A binder for this site on the ParA family protein from Corynebacterium poyangense had to solve two chemical problems together: satisfying the backbone hydrogen-bonding groups along the edge of a β-strand, and covering the greasy side chains on either side of it. All structures and outcomes here were computed, so the effects on binding, however reasonable, remain unmeasured predictions.

Target sequence: MIIAIVNTKAGVGKQLSVFLGLAAKWRGFSARISDLDRQGSCFSWAREATDREKGFPFAVISATATDIERLRFPEGVISIMDTPPGSPREIQSALDVADFIIIPTSPKP

Starting binder: DDLELLRELLRAYARRYGDVDFVANAGLWTYRANGRLRYIFVARVTRDPAIRRRIERVIELARRGEPRIAEVAAQ

This is the structural model for those sequences.
């Protein structure tokens, strides 16, 4: 299962990505996060705060949003793409590979 | 079913990071975090161009902070 989190504001989806990865592992699935944010700040924090015994129970890989169509998605792994706010082309690339899309929103009152 | 699994993962997320009020309607899920009302829109992606255009429309509405995404996304 391939999930694309399409953020409209920077950083909104990183906690969601981490939590979905944790929830998937908690349910006994393998999980992997593709961090497509060039700054990578949320997942850089995870690497630094974590030794191997206390780290996330899933892989986090870094990639670029322009390389979405070249990403490999292993069978039997819940794959989560955390995409930064992007161009129409990058959004189309995410839609070409994903089974589900999640769009975090913050509508005004 | 993959959709039901995704729903279970999202419910677990909402319970941990939100208030207890959790509403799913037309693919839009609402919850509260830190006193703010927050939303996620969830859709199955298909090859149908009409569905893909609808997803793109929701993304654009989200960028603009549309307050009635649920109403607009349902129609």
């Amino acid at each position: 299962m391939i999930i694309a989190i399409v953020n409209t504001k920077a950083g909104v989806g990183k906690q969601l990505s981490v939590f979905l990865g944790l929830a998937a592992k908690w349910r006994g699935f393998s999980a992997r996060i593709s961090d497509l944010d060039r700054q990578g700040s949320c997942f850089s924090w995870a690497r630094e705060a974590t030794d191997r015994e206390k780290g996330f129970p899933f892989a986090v890989i870094s990639a670029t949003a322009t390389d979405i169509e070249r990403l490999r998605f292993p069978e039997g792994v819940i794959s989560i793409m955390d995409t930064p706010p992007g161009s129409p082309r990058e959004i189309q690339s995410a839609l070409d590979v994903a089974d589900f899309i999640i769009i975090p929103t913050s509508p005004k009152p | 079913d993959d959709l039901e699994l995704l729903r279970e993962l999202l419910r677990a997320y909402a319970r941990r990071y939100g208030d207890v009020d959790f509403v799913a309607n037309a693919g839009l899920w609402t919850y509260r975090a830190n006193g703010r009302l927050r939303y996620i829109f969830v859709a199955r992606v298909t090859r149908d161009p009409a569905i893909r255009r609808r997803i793109e429309r929701v993304i654009e509405l989200a960028r603009r902070g549309e307050p009635r995404i649920a109403e607009v996304a349902a129609q």

In this 75-residue minibinder, the third strand paired with the target from Asp99 to Thr105. Its first helix covered the target's Met1, Phe19 and Phe100, and its second lay against Val6, Leu95 and Ile103. Each variant carried mutations in the binder and was compared with the reference, the best design up to that point.

The first variant, with isoleucine in place of Phe41, proline in place of Ala43 and valine in place of Ile69, was predicted to be harmless. Proline has no amide hydrogen to donate, and position 43 gave up its backbone bond to the target's Ile101. The pose shifted and Ile41 bonded to both Ile101 and Ile103 of the target, which may have compensated. The starting design remained the reference.

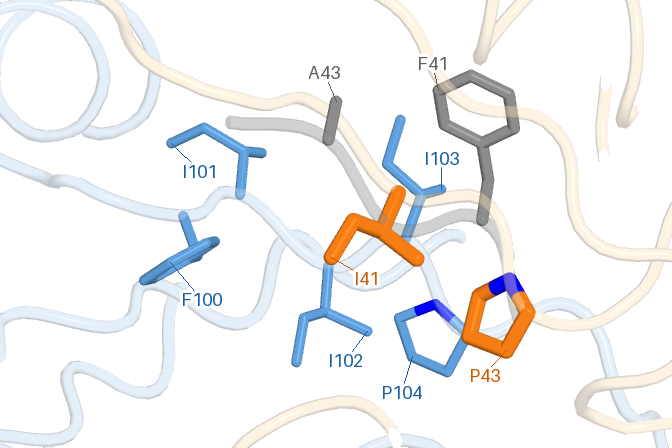
Isoleucine in place of Phe41 and proline in place of Ala43 beside target residues Phe100 to Pro104, with old side chains gray, new ones orange and the target blue. Dashes in these pictures mark polar contacts in a single prediction; the description keeps to bonds found in a majority of the models.

With tyrosine in place of both Arg44 and Ile69, predicted affinity fell steeply. The original residues had rested against the target's Phe100 and Thr105, respectively. The variant could not be placed reliably on the target, so contacts offered no explanation.

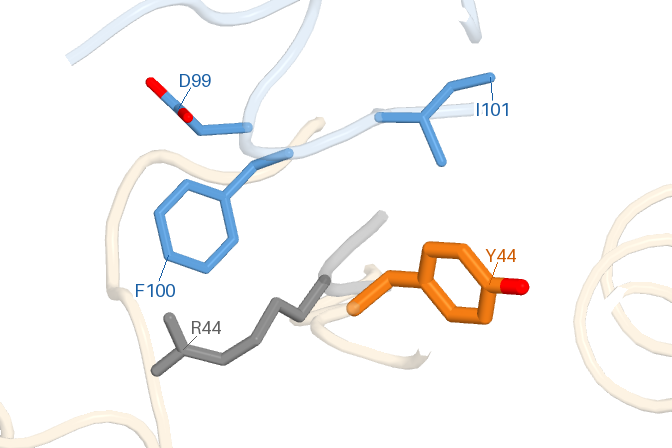
Tyrosine in place of Arg44, overlaid on the earlier pose, near the target's Asp99, Phe100 and Ile101.

Valine in place of Ala43, isoleucine in place of Val45 and threonine in place of Ile69 were together predicted to be very harmful. The binder settled differently: position 43 paired with the target's Ile103 and Thr105 instead of Ile101, while position 45 left the target's Leu95 patch for Val12 and Pro104. Losing the original strand register probably mattered, though no single mutation could be blamed.

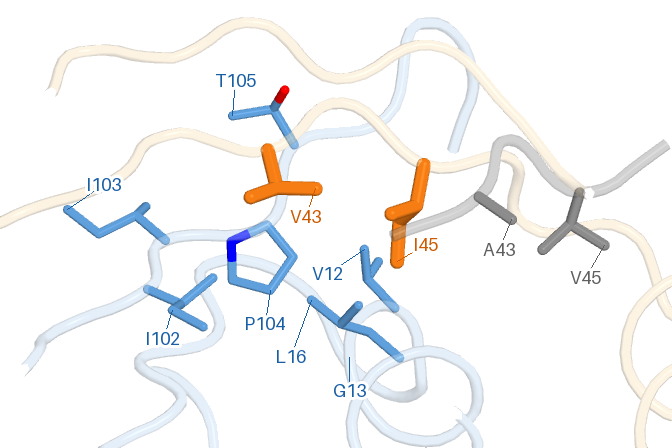
Isoleucine in place of Val45 and valine in place of Ala43, with the old binder overlaid on the new pose, near the target's Val12 and Ile102 to Thr105.

Predicted affinity also dropped sharply with alanine in place of Val45, leucine in place of Ile59 and proline in place of Ala62. No trustworthy complex emerged. Alanine may have been too small to fill the patch around the target's Leu95 and Ile101, and proline may have disrupted the binder's second helix.

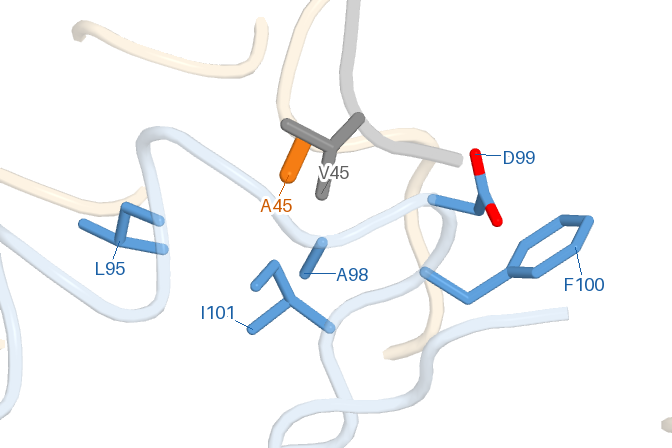
Alanine in place of Val45, with the target's Leu95 and Ala98 to Ile101.

Arginine in place of Glu60 and asparagine in place of Arg64 left predicted affinity essentially unchanged. Neither original residue had a lasting partner, and Asn64 only grazed the target's Lys108. Charge at these outlying positions seemed to matter little.

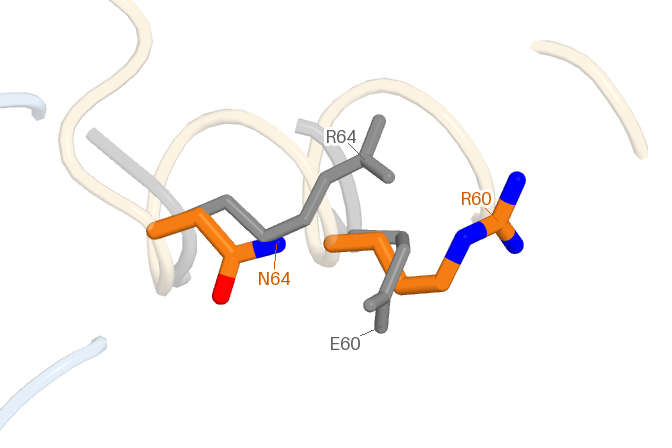
Asparagine in place of Arg64 and arginine in place of Glu60, with no target residue near enough to draw.

A variant with proline in place of Val45, glutamine in place of Arg52 and glutamate in place of Arg63 was predicted to be severely harmful. Position 45 lost its hydrophobic seat and its backbone bond to the target's Asp99. Position 52 lost a salt bridge to the target's Asp96, and position 63 came away from Thr8. Undoing the anchor at this end of the strand was a plausible cause.

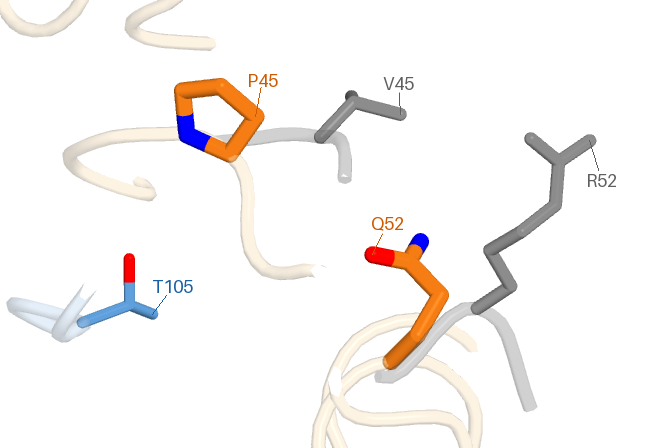
Proline in place of Val45 and glutamine in place of Arg52, with the old binder overlaid on the new pose and the target's Thr105 drawn.

Predicted affinity rose with valine in place of Leu10, tyrosine in place of Phe41 and proline in place of Arg44. Tyr41 preserved the packing and backbone bond with the target's Ile103, and Pro44 still lay against Phe100. The smaller Val10 drew back from the target's Ile102, which the binder's Leu6 now reached. Proline may have stiffened the strand's end, but the contributions could not be separated. This variant became the reference.

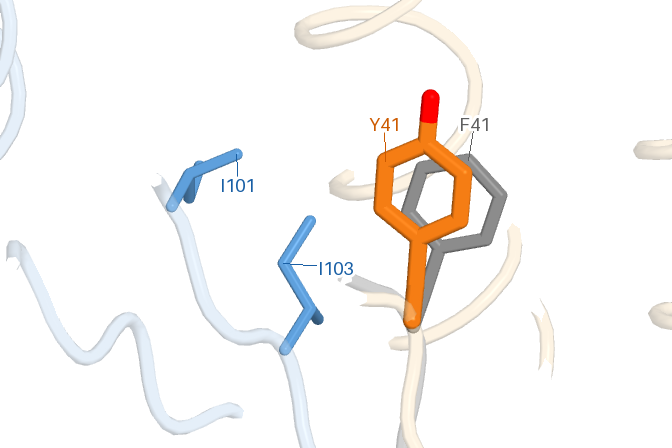
Tyrosine in place of Phe41 beside the target's Ile101 and Ile103.

The combination of lysine in place of Arg36, phenylalanine in place of Tyr39 and tyrosine in place of Arg52 was predicted to be harmful. Position 36 lost only glancing contacts, and Phe39 kept its main-chain pairing with the target's Thr105 while losing another hydrogen bond to it. Tyr52 could not reproduce arginine's salt bridge to the target's Asp96 or its hydrogen bond to the Leu95 backbone, a likely cost.

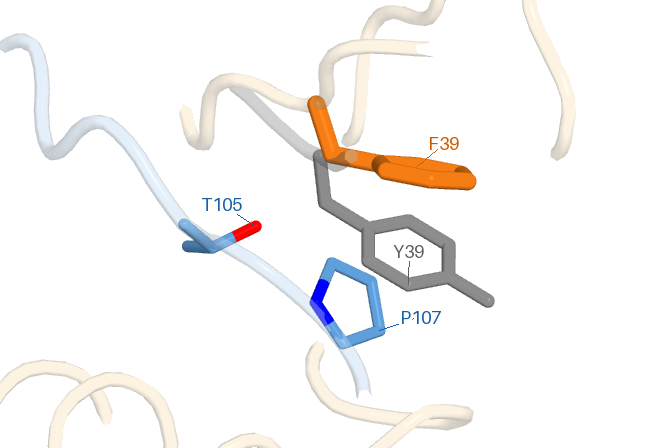
Phenylalanine in place of Tyr39, with the target's Thr105 and Pro107.

Tyrosine in place of Leu3, phenylalanine in place of Tyr39 and alanine in place of Val58 proved harmless in the prediction. Tyr3 still covered the target's Phe100, while Ala58 nearly lost touch with Ile103. Phe39 made the same contacts as in the previous variant, which pointed further toward position 52 as the source of that earlier loss.

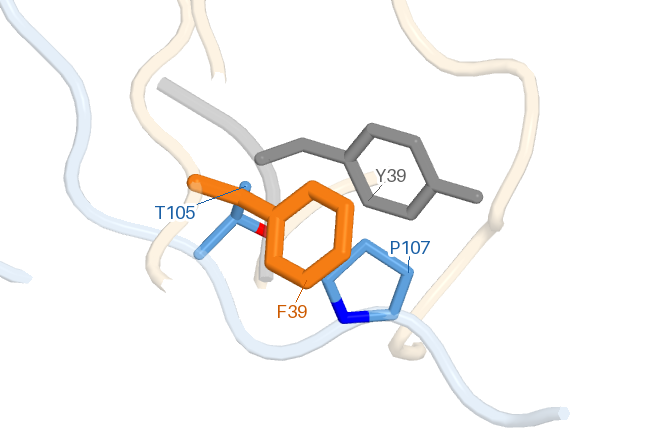
Phenylalanine in place of Tyr39 next to the target's Thr105 and Pro107.

A large fall in predicted affinity followed glycine in place of Asp2, leucine in place of Tyr41 and serine in place of Ala62. The old residues had touched the target at Met1 and Phe100, at Ile103, and at Thr8 and Thr105, respectively. The new pose was too uncertain to interpret. Glycine and serine favor helices less than alanine does, and leucine favors strands less than tyrosine, so the fold may have suffered.

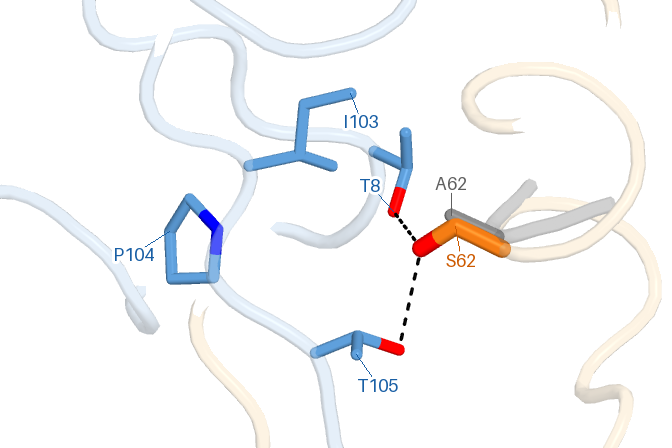
Serine in place of Ala62, near the target's Thr8 and Ile103 to Thr105.

Serine in place of Ala43 and isoleucine in place of Val45 were predicted to be helpful, and this variant took over as the reference. Ser43 kept the backbone bond to the target's Ile101. Ile45 retained all of valine's partners on the target, including Leu95, Ala98 and Phe100, and its extra carbon may have filled that patch better. Isoleucine had also appeared in the variant that slipped register, so its value apparently depended on the accompanying mutations.

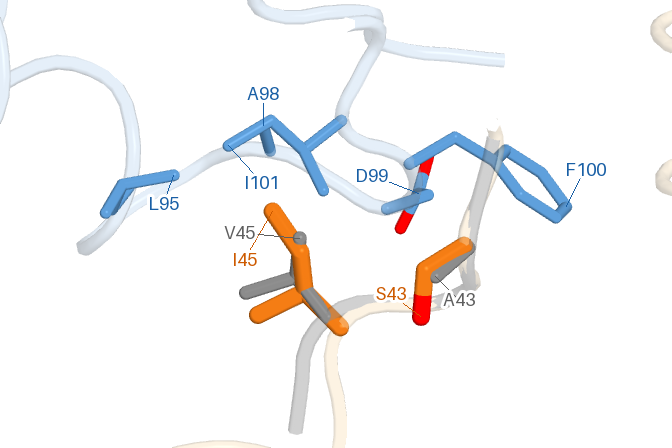
Isoleucine in place of Val45 and serine in place of Ala43, with the target's Leu95 and Ala98 to Ile101.

With phenylalanine in place of both Leu6 and Ala62, predicted affinity fell. The rings reached more of the target, adding Met1 at position 6 and Ile103 and Thr105 at position 62. However, the binder's Leu9, Ala12 and Tyr13 lost their packing against the target's Arg27, Phe19 and Gln15, respectively, suggesting that the added bulk displaced the first helix.

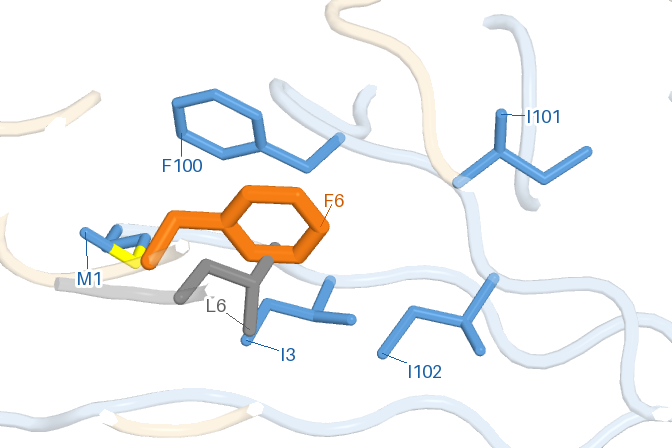
Phenylalanine in place of Leu6 among the target's Met1, Ile3, Phe100 and Ile102.

Predicted affinity held steady with serine in place of Asp1, glutamate in place of Arg38 and arginine in place of Glu56. Positions 1 and 56 stayed clear of the target. Glu38 formed a hydrogen bond to the target's Ser106, but such a bond at the rim may only replace one to water. The reference stood.

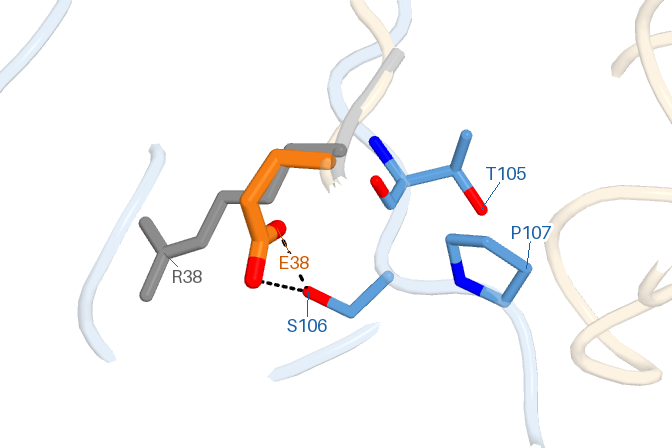
Glutamate in place of Arg38 beside the target's Thr105, Ser106 and Pro107.

Glutamate in place of Arg63 and aspartate in place of Glu66 were predicted to be harmless. Position 63 merely brushed the target's Thr8 with either charge, and Asp66 lost only a faint contact with Pro107.

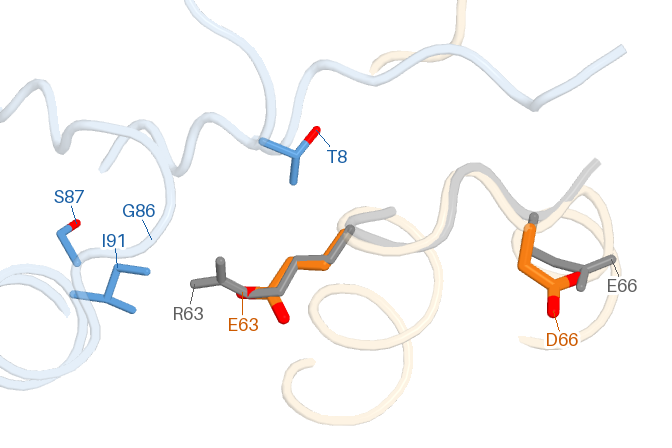
Glutamate in place of Arg63 and aspartate in place of Glu66, with the target's Thr8, Gly86, Ser87 and Ile91.

Arginine in place of Glu56, leucine in place of Ile59 and glutamate in place of Arg63 made little difference to predicted affinity. The charge reversals again altered no contacts at their own positions. Leu59 let go of the target's Ile101 but still covered Val6 and Ile103, so either aliphatic shape seemed adequate.

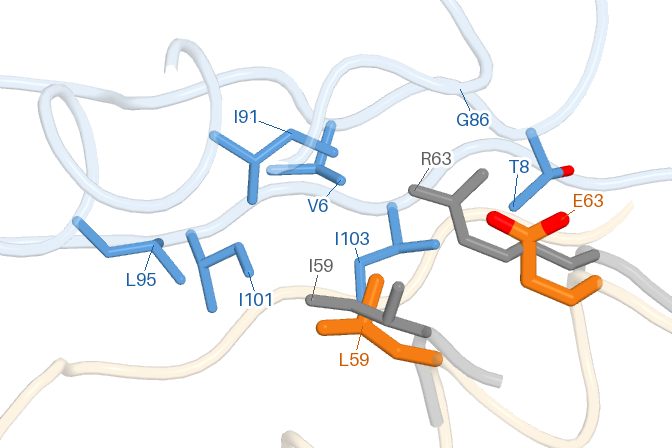
Leucine in place of Ile59 and glutamate in place of Arg63, near the target's Val6, Thr8, Ile101 and Ile103.

Tyrosine in place of Leu6, phenylalanine in place of Tyr13 and asparagine in place of Arg38 were predicted to be strongly harmful. Tyr6 reached the target's Met1, Phe13 lost Gln15, and Asn38 stayed marginal. As with phenylalanine at position 6, the binder's Leu9 and Ala12 lost their hold on the target's Arg27 and Phe19. The repeated pattern suggested crowding by the ring, though neither aromatic was tested alone.

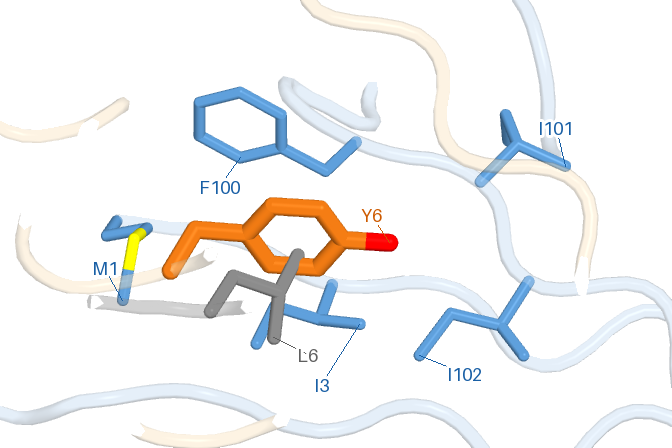
Tyrosine in place of Leu6 among the target's Met1, Ile3, Phe100 and Ile102.

The best design overall carried Val10, Tyr41, Ser43, Pro44 and Ile45. Its predicted affinity was far above that of the start, and its interface was modelled with confidence.

Final binder: DDLELLRELVRAYARRYGDVDFVANAGLWTYRANGRLRYIYVSPITRDPAIRRRIERVIELARRGEPRIAEVAAQ

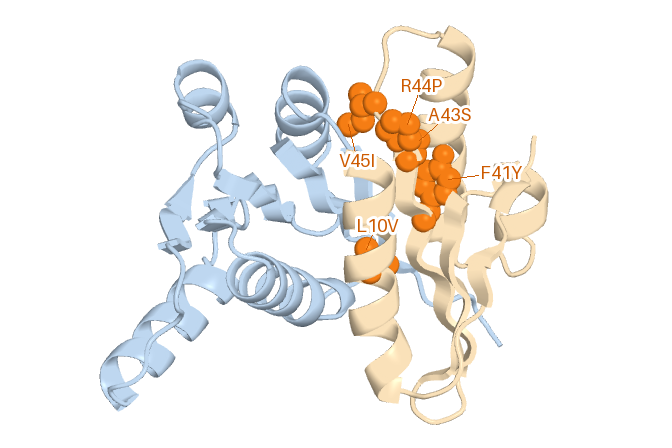
The whole final complex, with the target pale blue, the binder pale orange and side chains that differ from the start as orange spheres.

The predictions favored a binder strand held in register, with positions 39, 41, 43 and 45 bonded to the backbone of the target's Thr105, Ile103, Ile101 and Asp99. Along it, they favored aromatics at 39 and 41, a small residue at 43, proline at 44 and a branched hydrophobe, preferably isoleucine, at 45. The helices did best with leucine at 6 against the target's Ile3, Phe100 and Ile102, tyrosine at 13 over Phe19, isoleucine or leucine at 59 against Val6 and Ile103, and alanine at 62. Peripheral charges at 38, 56, 60 and 63 could vary. The changes to avoid, all inferred from combined mutations, were aromatics at 6, alanine or proline at 45, and replacement of Arg52 or Ala62.